Antibody Fv designs against the cytotoxic translational repressor of an Achromobacter toxin-antitoxin stability system

Target sequence: MYVINWAKKAVRQLLKLPVSDQRRILGEVAKLEAFPAMHNIKALSQHQYGFRLRIGAYRVLFDVATAVRIIDVQEVKRRDDNTY

Starting Fv, with heavy chain (HC) and light chain (LC) each numbered sequentially: VH: QVQLVQSGAEVKKPGSSVKVSCKASGGTSNIFIIGWVRQAPGQGLEWVGSVTSLLGRPNYARKFQGRVTITADKSSNIAYMELTSLRFEDTAVYYCARAKFEEPSDSSSDHYLVMGVWGQGTTVTVSS VL: QSALTQPPSASGSPGQSVTISCTGTYNDVGSYNAVSWYQQHAGKVPKLMIFEDKPMSSGVPDRFSGSKSGNTASLTVSGLQAEDEADYYCSSSAPSDWNFVFGGGTKLTVL

Modelled complex:
């Protein structure tokens, strides 16, 4: 079972969101304790962060320290929406 | 596994204040939600308020607005509840509880809070 | 005001089934809000038993079940045993804030 560590940057980004989105993101990120047993996770190649978790209009960028079983939640960002 | 250990019993005079602590150990996140629930002798459970660590946002039941302050110390995993201007009616056992998120079985993506782990309770007696 | 109403007491004989109701306004129990159930034995701390229709630990006996219809949630205890004698509280939280509400509690007596 993994320990979830929220970086200061990720906390700051989360606080800018509507409360309902904060709730949803906190709830979905809490499930990372059971990493990798989630469907919305993608490993990222050639990226500063190892993984992303997709949550509706948002993505959560995180790193996994498997040996010590820590997940570092690094950023919470809105998915790039296409505009024409 | 999470354990919550609360500070010891308090005897207070009317008009004074009490501050109860709740230390969490074994938690799996540096963001945690601590709720405070009290129970007067022979009465039911009554929600007092809550705090989410690192987010710095307490939330109080309307009945306690202006008299309660709930805080969390991010470096020590301790939450506090301070109740001021104590009255005889504030005599109760005060519990802290750590919330967790649960989802209904339906197709909703809503996340609800439940009080999964409870402290042992702190008896506060307001007596002259 | 508390928005969750429970009967103050319920009783049954061993082996019978007992249902404890929890009735709220549309926003407390209705189609938007989920209900959880807590058990408290005399002199003990509350224990989370049921969220909606799910038992919250392997230690929750199968004879405990939760259901909801309209603005009323129900906890049913089937095959009633002496150890089920306790106070039972329903609770709800809204997905849009950090508030909790508890019902007034039901004292279940096993005859």
């Amino acid at each position: 079972m993994y320990v979830i560590n929220w970086a200061k940057k990720a906390v700051r980004q989360l606080l800018k969101l509507p409360v309902s989105d904060q709730r949803r993101i906190l709830g979905e990120v809490a499930k990372l304790e059971a990493f990798p047993a989630m469907h919305n996770i993608k490993a990222l190649s050639q990226h500063q962060y190892g993984f992303r978790l997709r949550i509706g209009a948002y993505r959560v960028l995180f790193d996994v320290a498997t040996a010590v079983r820590i997940i570092d939640v690094q950023e919470v960002k809105r998915r790039d929406d296409n505009t024409y | 596994q999470v354990q919550l250990v609360q500070s010891g019993a308090e005897v207070k005079k009317p008009g004074s204040s009490v501050k109860v602590s709740c230390k969490a150990s074994g938690g799996t996140s540096n963001i945690f939600i601590i709720g405070w629930v009290r129970q007067a002798p022979g009465q039911g459970l009554e929600w007092v308020g809550s705090v989410t660590s690192l987010l710095g946002r307490p939330n109080y039941a309307r009945k306690f607005q202006g008299r309660v302050t709930i805080t969390a110390d991010k470096s020590s995993n301790i939450a506090y509840m301070e109740l001021t201007s104590l009255r005889f009616e504030d005599t109760a056992v005060y519990y802290c509880a750590r919330a967790k998120f649960e989802e209904p079985s339906d197709s909703s993506s809503d996340h609800y809070l439940v009080m999964g782990v409870w402290g042992q309770g702190t008896t506060v007696t307001v007596s002259s | 005001q508390s928005a969750l109403t429970q009967p103050p007491s319920a009783s049954g004989s061993p082996g019978q089934s007992v249902t404890i109701s929890c009735t709220g306004t549309y926003n407390d129990v209705g189609s938007y809000n989920a209900v959880s159930w807590y058990q408290q034995h005399a002199g003990k701390v509350p224990k989370l038993m049921i969220f909606e229709d799910k038992p919250m630990s392997s230690g929750v006996p199968d004879r405990f079940s939760g259901s909801k219809s309209g603005n009323t949630a129900s906890l049913t205890v089937s095959g009633l045993q002496a150890e089920d004698e306790a106070d039972y509280y329903c609770s709800s939280s809204a997905p849009s804030d950090w508030n909790f509400v508890f019902g007034g509690g039901t004292k279940l007596t096993v005859l």

All structures and binding outcomes here are predicted by a model, and none is measured in an assay.

Round 1 puts asparagine in place of HC Ile31. The variant is predicted to bind much less strongly than the running best, the starting design. Isoleucine rests against target Trp6 and Leu26, whereas the variant cannot be placed reliably on the target. Losing that hydrophobic contact probably matters in this setting.

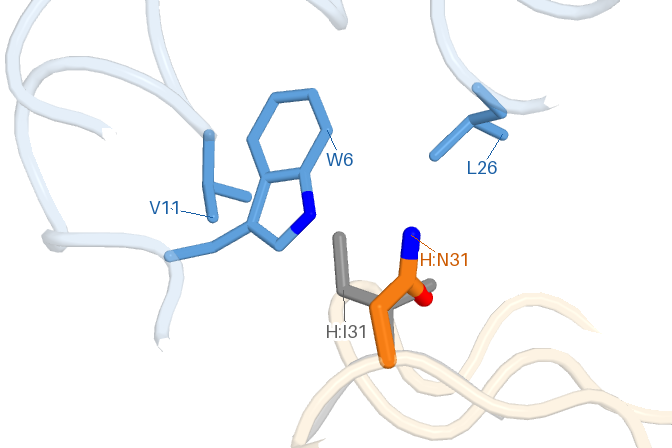
Asparagine in place of HC Ile31, overlaid on the earlier pose near target Trp6, Val11 and Leu26, with the old side chain gray, the new one orange and the target blue. Only one of the repeated predictions is pictured each time, with dashes for its possible hydrogen bonds; the text counts only contacts that most of the models share.

With tyrosine in place of HC Asn30 in round 2, the complex is expected to form far less readily. Asparagine pairs backbone to backbone with target Ile4 and hydrogen-bonds to Asn5 and the Trp6 backbone. The variant has no dependable pose, perhaps because a bulky ring cannot fit so close to this strand.

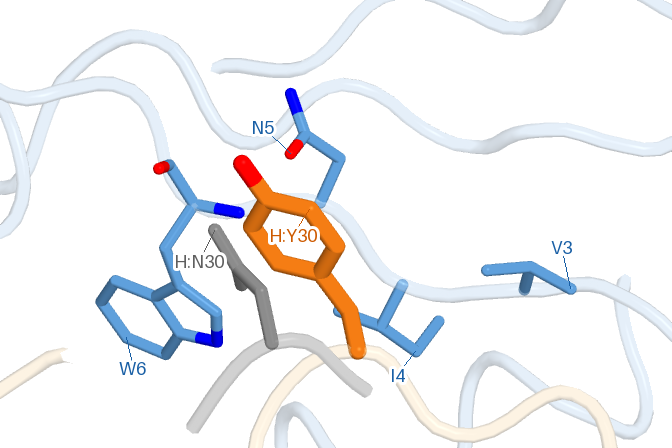
Tyrosine in place of HC Asn30, overlaid on the earlier pose near target Ile4, Asn5 and Trp6.

In round 3, serine in place of HC Thr28 leaves predicted binding on par with the running best. Serine keeps the hydrogen bonds to the target's Ile4 backbone and Glu33 but loses the packing against Met1 and Glu33, so threonine's methyl group appears dispensable. The starting design is retained.

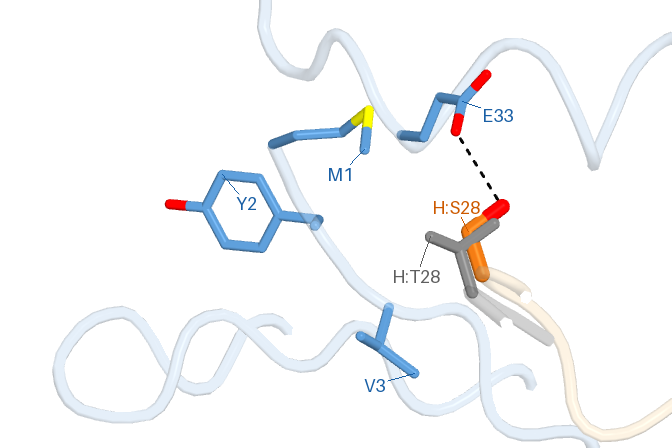
Serine in place of HC Thr28, near target Met1 and Glu33.

Round 4 combines glutamine in place of HC Arg57, aspartate in place of LC Ala94 and asparagine in place of LC Asp97. The variant seems, in the model, to bind much less strongly than the running best. Originally the arginine grazes target Leu15 and Gln22, and both LC backbones hydrogen-bond to target Arg23. The new pose is uncertain, and no single change can be blamed.

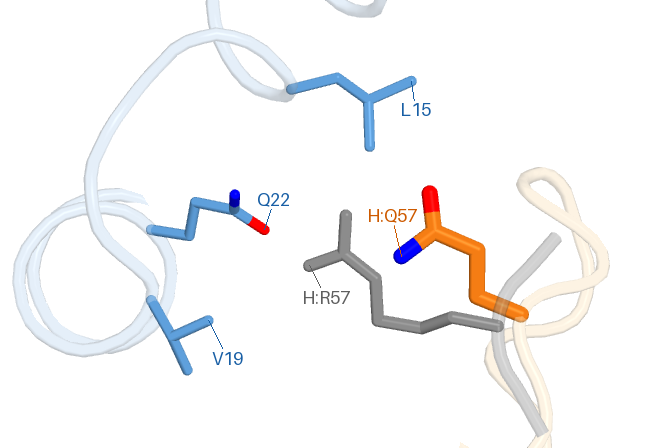
Glutamine in place of HC Arg57, overlaid on the earlier pose near target Leu15, Val19 and Gln22.

Round 5 brings leucine in place of HC Phe101, isoleucine in place of HC Leu113 and lysine in place of LC Ser96. The complex is predicted to form far less readily. Phenylalanine lies against target Arg23, Leu26 and Gly27, leucine also meets Arg23, and serine brushes Val19 and Arg23. No clear pose emerges. Altered packing or added positive charge near the arginine could be responsible.

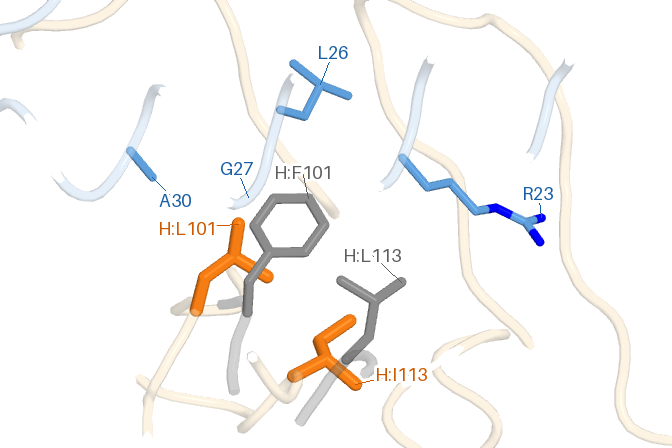
Leucine in place of HC Phe101 and isoleucine in place of HC Leu113, near target Arg23, Leu26 and Gly27.

Round 6 has asparagine in place of HC Ile31, lysine in place of HC Arg57 and proline in place of LC Ala94. Together they make the binder superior in predicted binding, and all carry forward into the new running best. The asparagine only skims target Leu26, the lysine makes no lasting contact, and the proline keeps the backbone bond to target Arg23. The LC Ser93 backbone now also bonds to Arg23, and HC Leu54 reaches target Trp6, while HC Thr28 and Asn30 lose some packing. Proline may steady its loop, but no change is isolated. Since asparagine fares badly alone in round 1, its effect evidently depends on the accompanying changes.

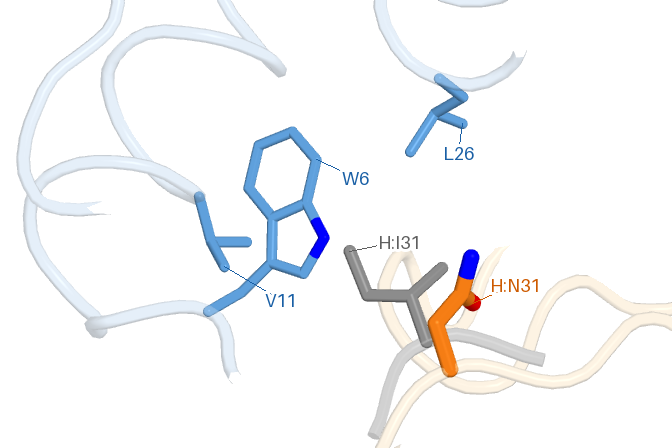
Asparagine in place of HC Ile31, near target Trp6, Val11 and Leu26.

Round 7 pairs alanine in place of HC Ser108 with glutamate in place of HC Leu113. Modelled binding is much weaker than for the running best. The serine lightly touches target Glu28 and the leucine sits against Arg23, while the variant finds no reliable pose. An opposite charge may be a poor substitute for packing on the arginine, though the alanine could also contribute.

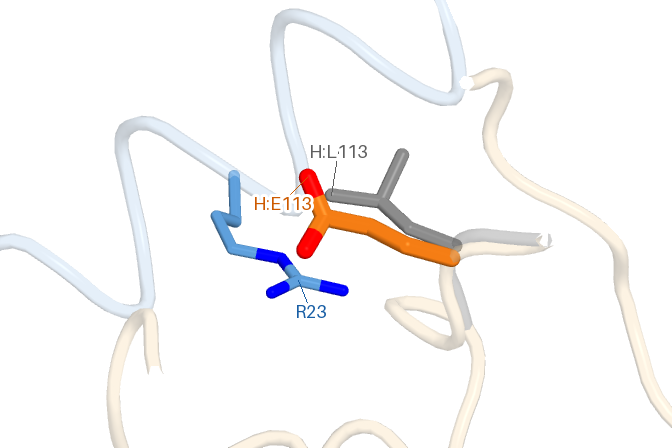
Glutamate in place of HC Leu113, overlaid on the earlier pose near target Arg23.

With methionine in place of HC Leu54 in round 8, the complex is expected to form more readily, and this becomes the running best. Leucine contacts target Trp6 and Val11, whereas methionine contacts Trp6 and Leu26. Its longer, flexible side chain may suit this hydrophobic patch better. HC Asn31 gains a hydrogen bond to the target's Ile4 backbone and LC Pro95 gains a backbone pairing with target Ser20, although HC Asn30 loses its bond to target Asn5.

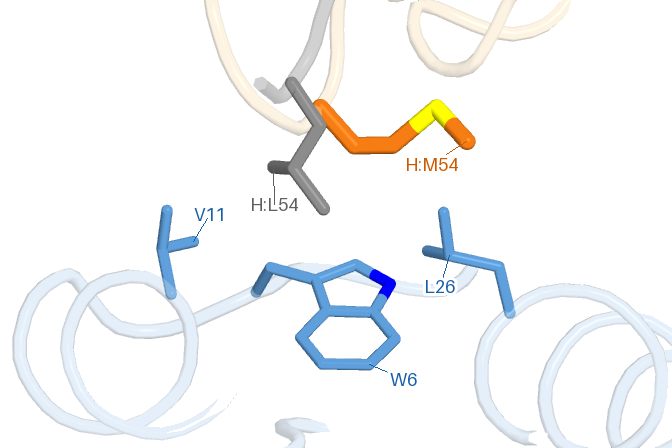
Methionine in place of HC Leu54, near target Trp6, Val11 and Leu26.

Round 9 uses isoleucine in place of HC Ala99 and valine in place of LC Phe100. Predicted binding is superior to the running best, and both are kept. Neither position touches the target consistently before or after, so contacts do not explain the gain. The pair might adjust how the loops are supported.

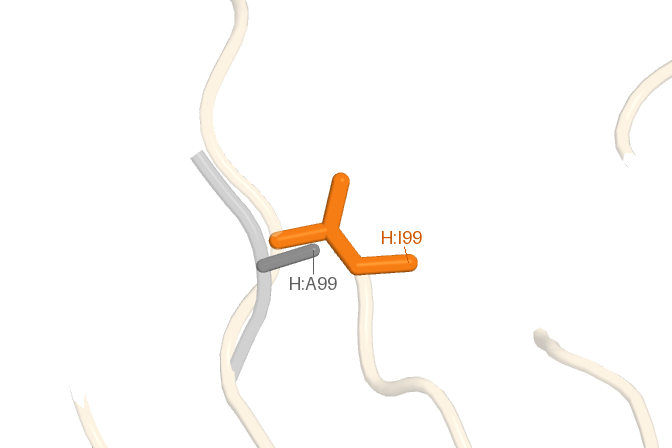
Isoleucine in place of HC Ala99, with no target residue close enough to draw.

Round 10 puts glutamine in place of LC Ser93. The variant is predicted to bind much less strongly than the running best. Serine hydrogen-bonds to target Arg23 through both backbone and side chain, while glutamine merely leans on it. A new salt bridge from HC Asp110 to Arg23 does not compensate, suggesting that the short hydroxyl side chain fits particularly well.

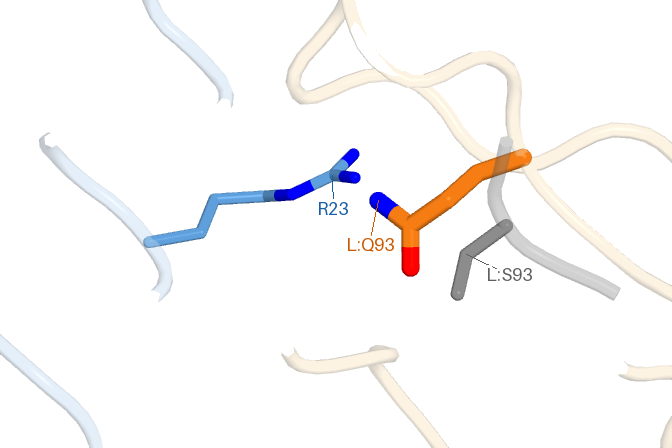
Glutamine in place of LC Ser93, near target Arg23.

With leucine in place of HC Lys57 in round 11, the complex is expected to form far less readily. Lysine just reaches target Leu15, whereas leucine meets Trp6 in a different binding pose. The added hydrophobic surface may draw the binder into a poorer arrangement.

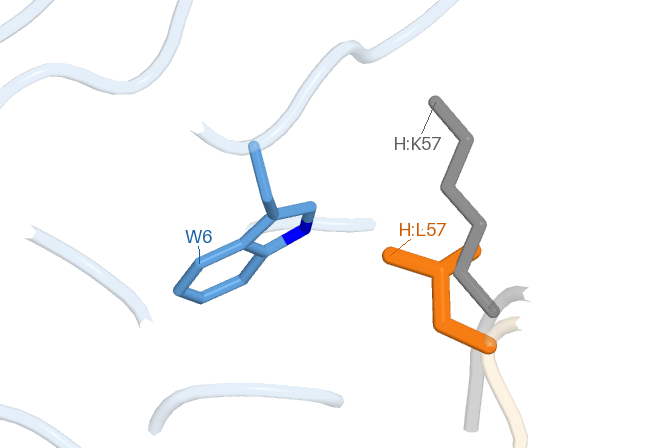
Leucine in place of HC Lys57 near target Trp6, with the old binder overlaid on the new pose.

In round 12, tyrosine in place of HC His111 makes predicted binding far inferior to the running best. Tyrosine keeps the hydrogen bonds to target Arg23 and Glu28, still covers Arg24, Gly27 and Glu28, and adds a bond to Lys31. However, it stops packing against Arg23, and HC Asn31 loses its bond to target Ile4. The larger ring may shift the fit, though these differences only partly explain so large a drop.

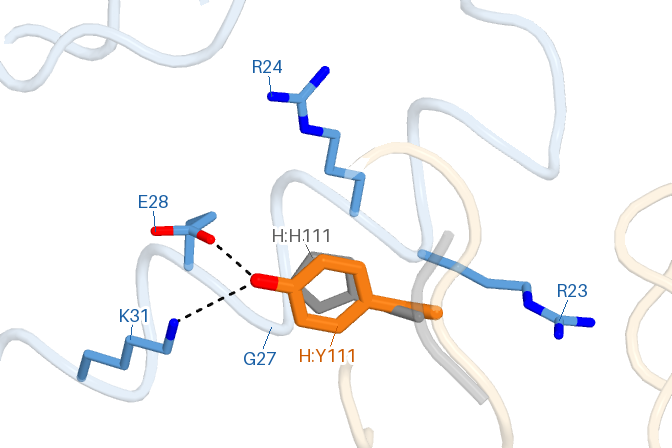
Tyrosine in place of HC His111, near target Arg23, Arg24, Gly27, Glu28 and Lys31.

Round 13 has proline in place of HC Glu103. In the model, the variant seems to bind less strongly than the running best. Glutamate forms a salt bridge with target Lys31 despite the nearby like charge of Glu28, and proline makes no stable contact. The bridge probably outweighs the repulsion, although proline may also distort the loop.

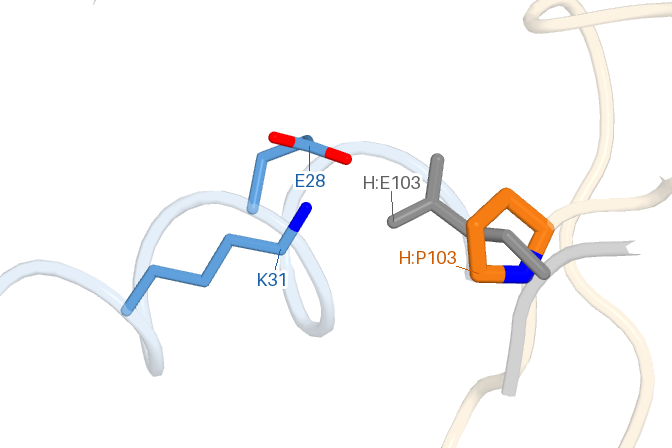
Proline in place of HC Glu103, near target Glu28 and Lys31.

With asparagine in place of HC Tyr112 and isoleucine in place of LC Ser93 in round 14, the complex is predicted to form far less readily. The tyrosine grazes target Arg23 and the serine hydrogen-bonds to it, while the variant's pose is unresolved. Losing the serine hydroxyl fits round 10, but the two effects cannot be separated.

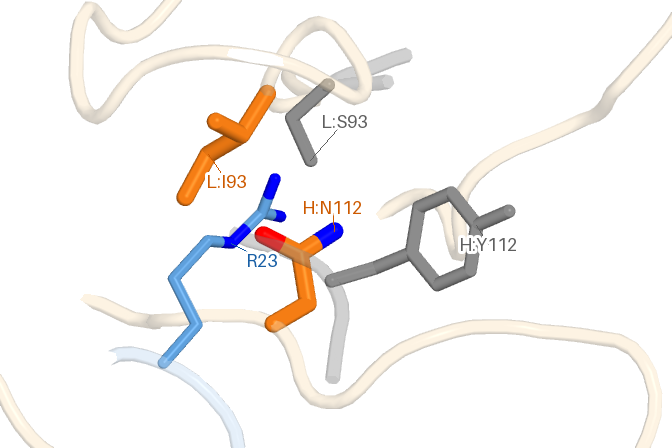
Isoleucine in place of LC Ser93 and asparagine in place of HC Tyr112, near target Arg23.

Round 15 combines serine in place of HC Thr52 with glycine in place of LC Ser96. Computed binding is inferior to the running best. A faint contact with target Leu26 disappears, and glycine still brushes target Val19. HC His111 and Leu113 stop packing against target Arg23, and LC Pro95 loses its bond to target Ser20, although HC Asp110 gains contacts with both. The smaller residues may loosen the loops.

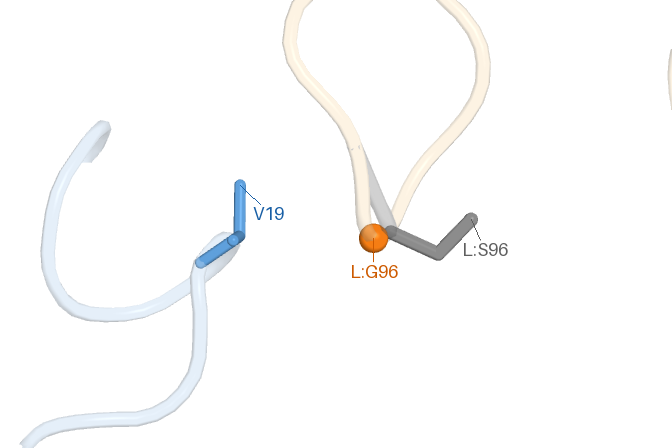
Glycine in place of LC Ser96, near target Val19.

Round 16 puts lysine in place of HC Leu113. The variant is predicted to bind much less strongly than the running best. Leucine lies against target Arg23, and with lysine no trustworthy pose appears. Repulsion is plausible, but variants carrying isoleucine or glutamate here also fare badly alongside other changes, so leucine's shape may matter too.

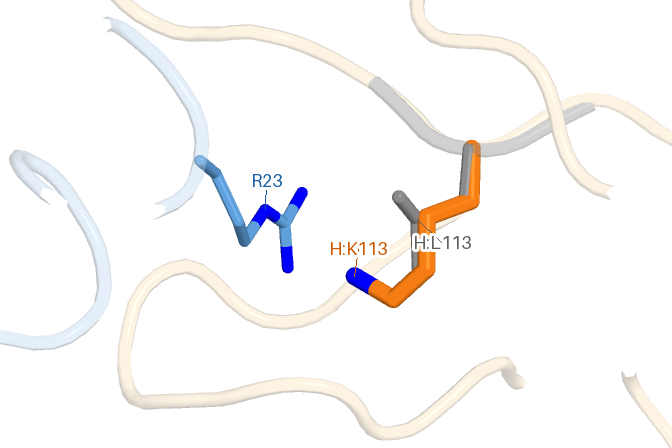
Lysine in place of HC Leu113, overlaid on the earlier pose near target Arg23.

The overall best comes from round 9, with a confidently modelled interface and far better predicted binding than the start. It carries HC Asn31, Met54, Lys57 and Ile99, and LC Pro94 and Val100.

Final sequence: VH: QVQLVQSGAEVKKPGSSVKVSCKASGGTSNNFIIGWVRQAPGQGLEWVGSVTSMLGKPNYARKFQGRVTITADKSSNIAYMELTSLRFEDTAVYYCARIKFEEPSDSSSDHYLVMGVWGQGTTVTVSS VL: QSALTQPPSASGSPGQSVTISCTGTYNDVGSYNAVSWYQQHAGKVPKLMIFEDKPMSSGVPDRFSGSKSGNTASLTVSGLQAEDEADYYCSSSPPSDWNVVFGGGTKLTVL

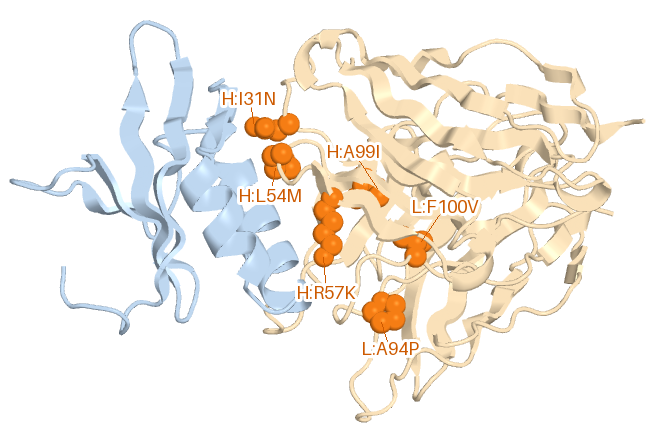
The whole final complex, with the target pale blue, the binder pale orange and side chains that differ from the start as orange spheres.

The predictions favor a close fit around the target's helical Arg23. LC Ser93, Pro94 and Asp97 offer it backbone hydrogen bonds, Ser93 adds a small hydroxyl, and HC Phe101, His111 and Leu113 and LC Trp98 supply packing. The hydrophobic surface at target Trp6, Leu15 and Leu26 suits HC Met54 and Leu55. Polar groups serve the edges, with HC Asn31 at the target's Ile4 backbone, HC His111 at Glu28, acidic HC Glu103 at Lys31, and the LC Pro95 backbone at Ser20.

The predictions argue against tyrosine at HC 30 or 111, larger residues at LC 93, charge at HC 113, leucine at HC 57, proline at HC 103, and asparagine at HC 31 without supporting changes.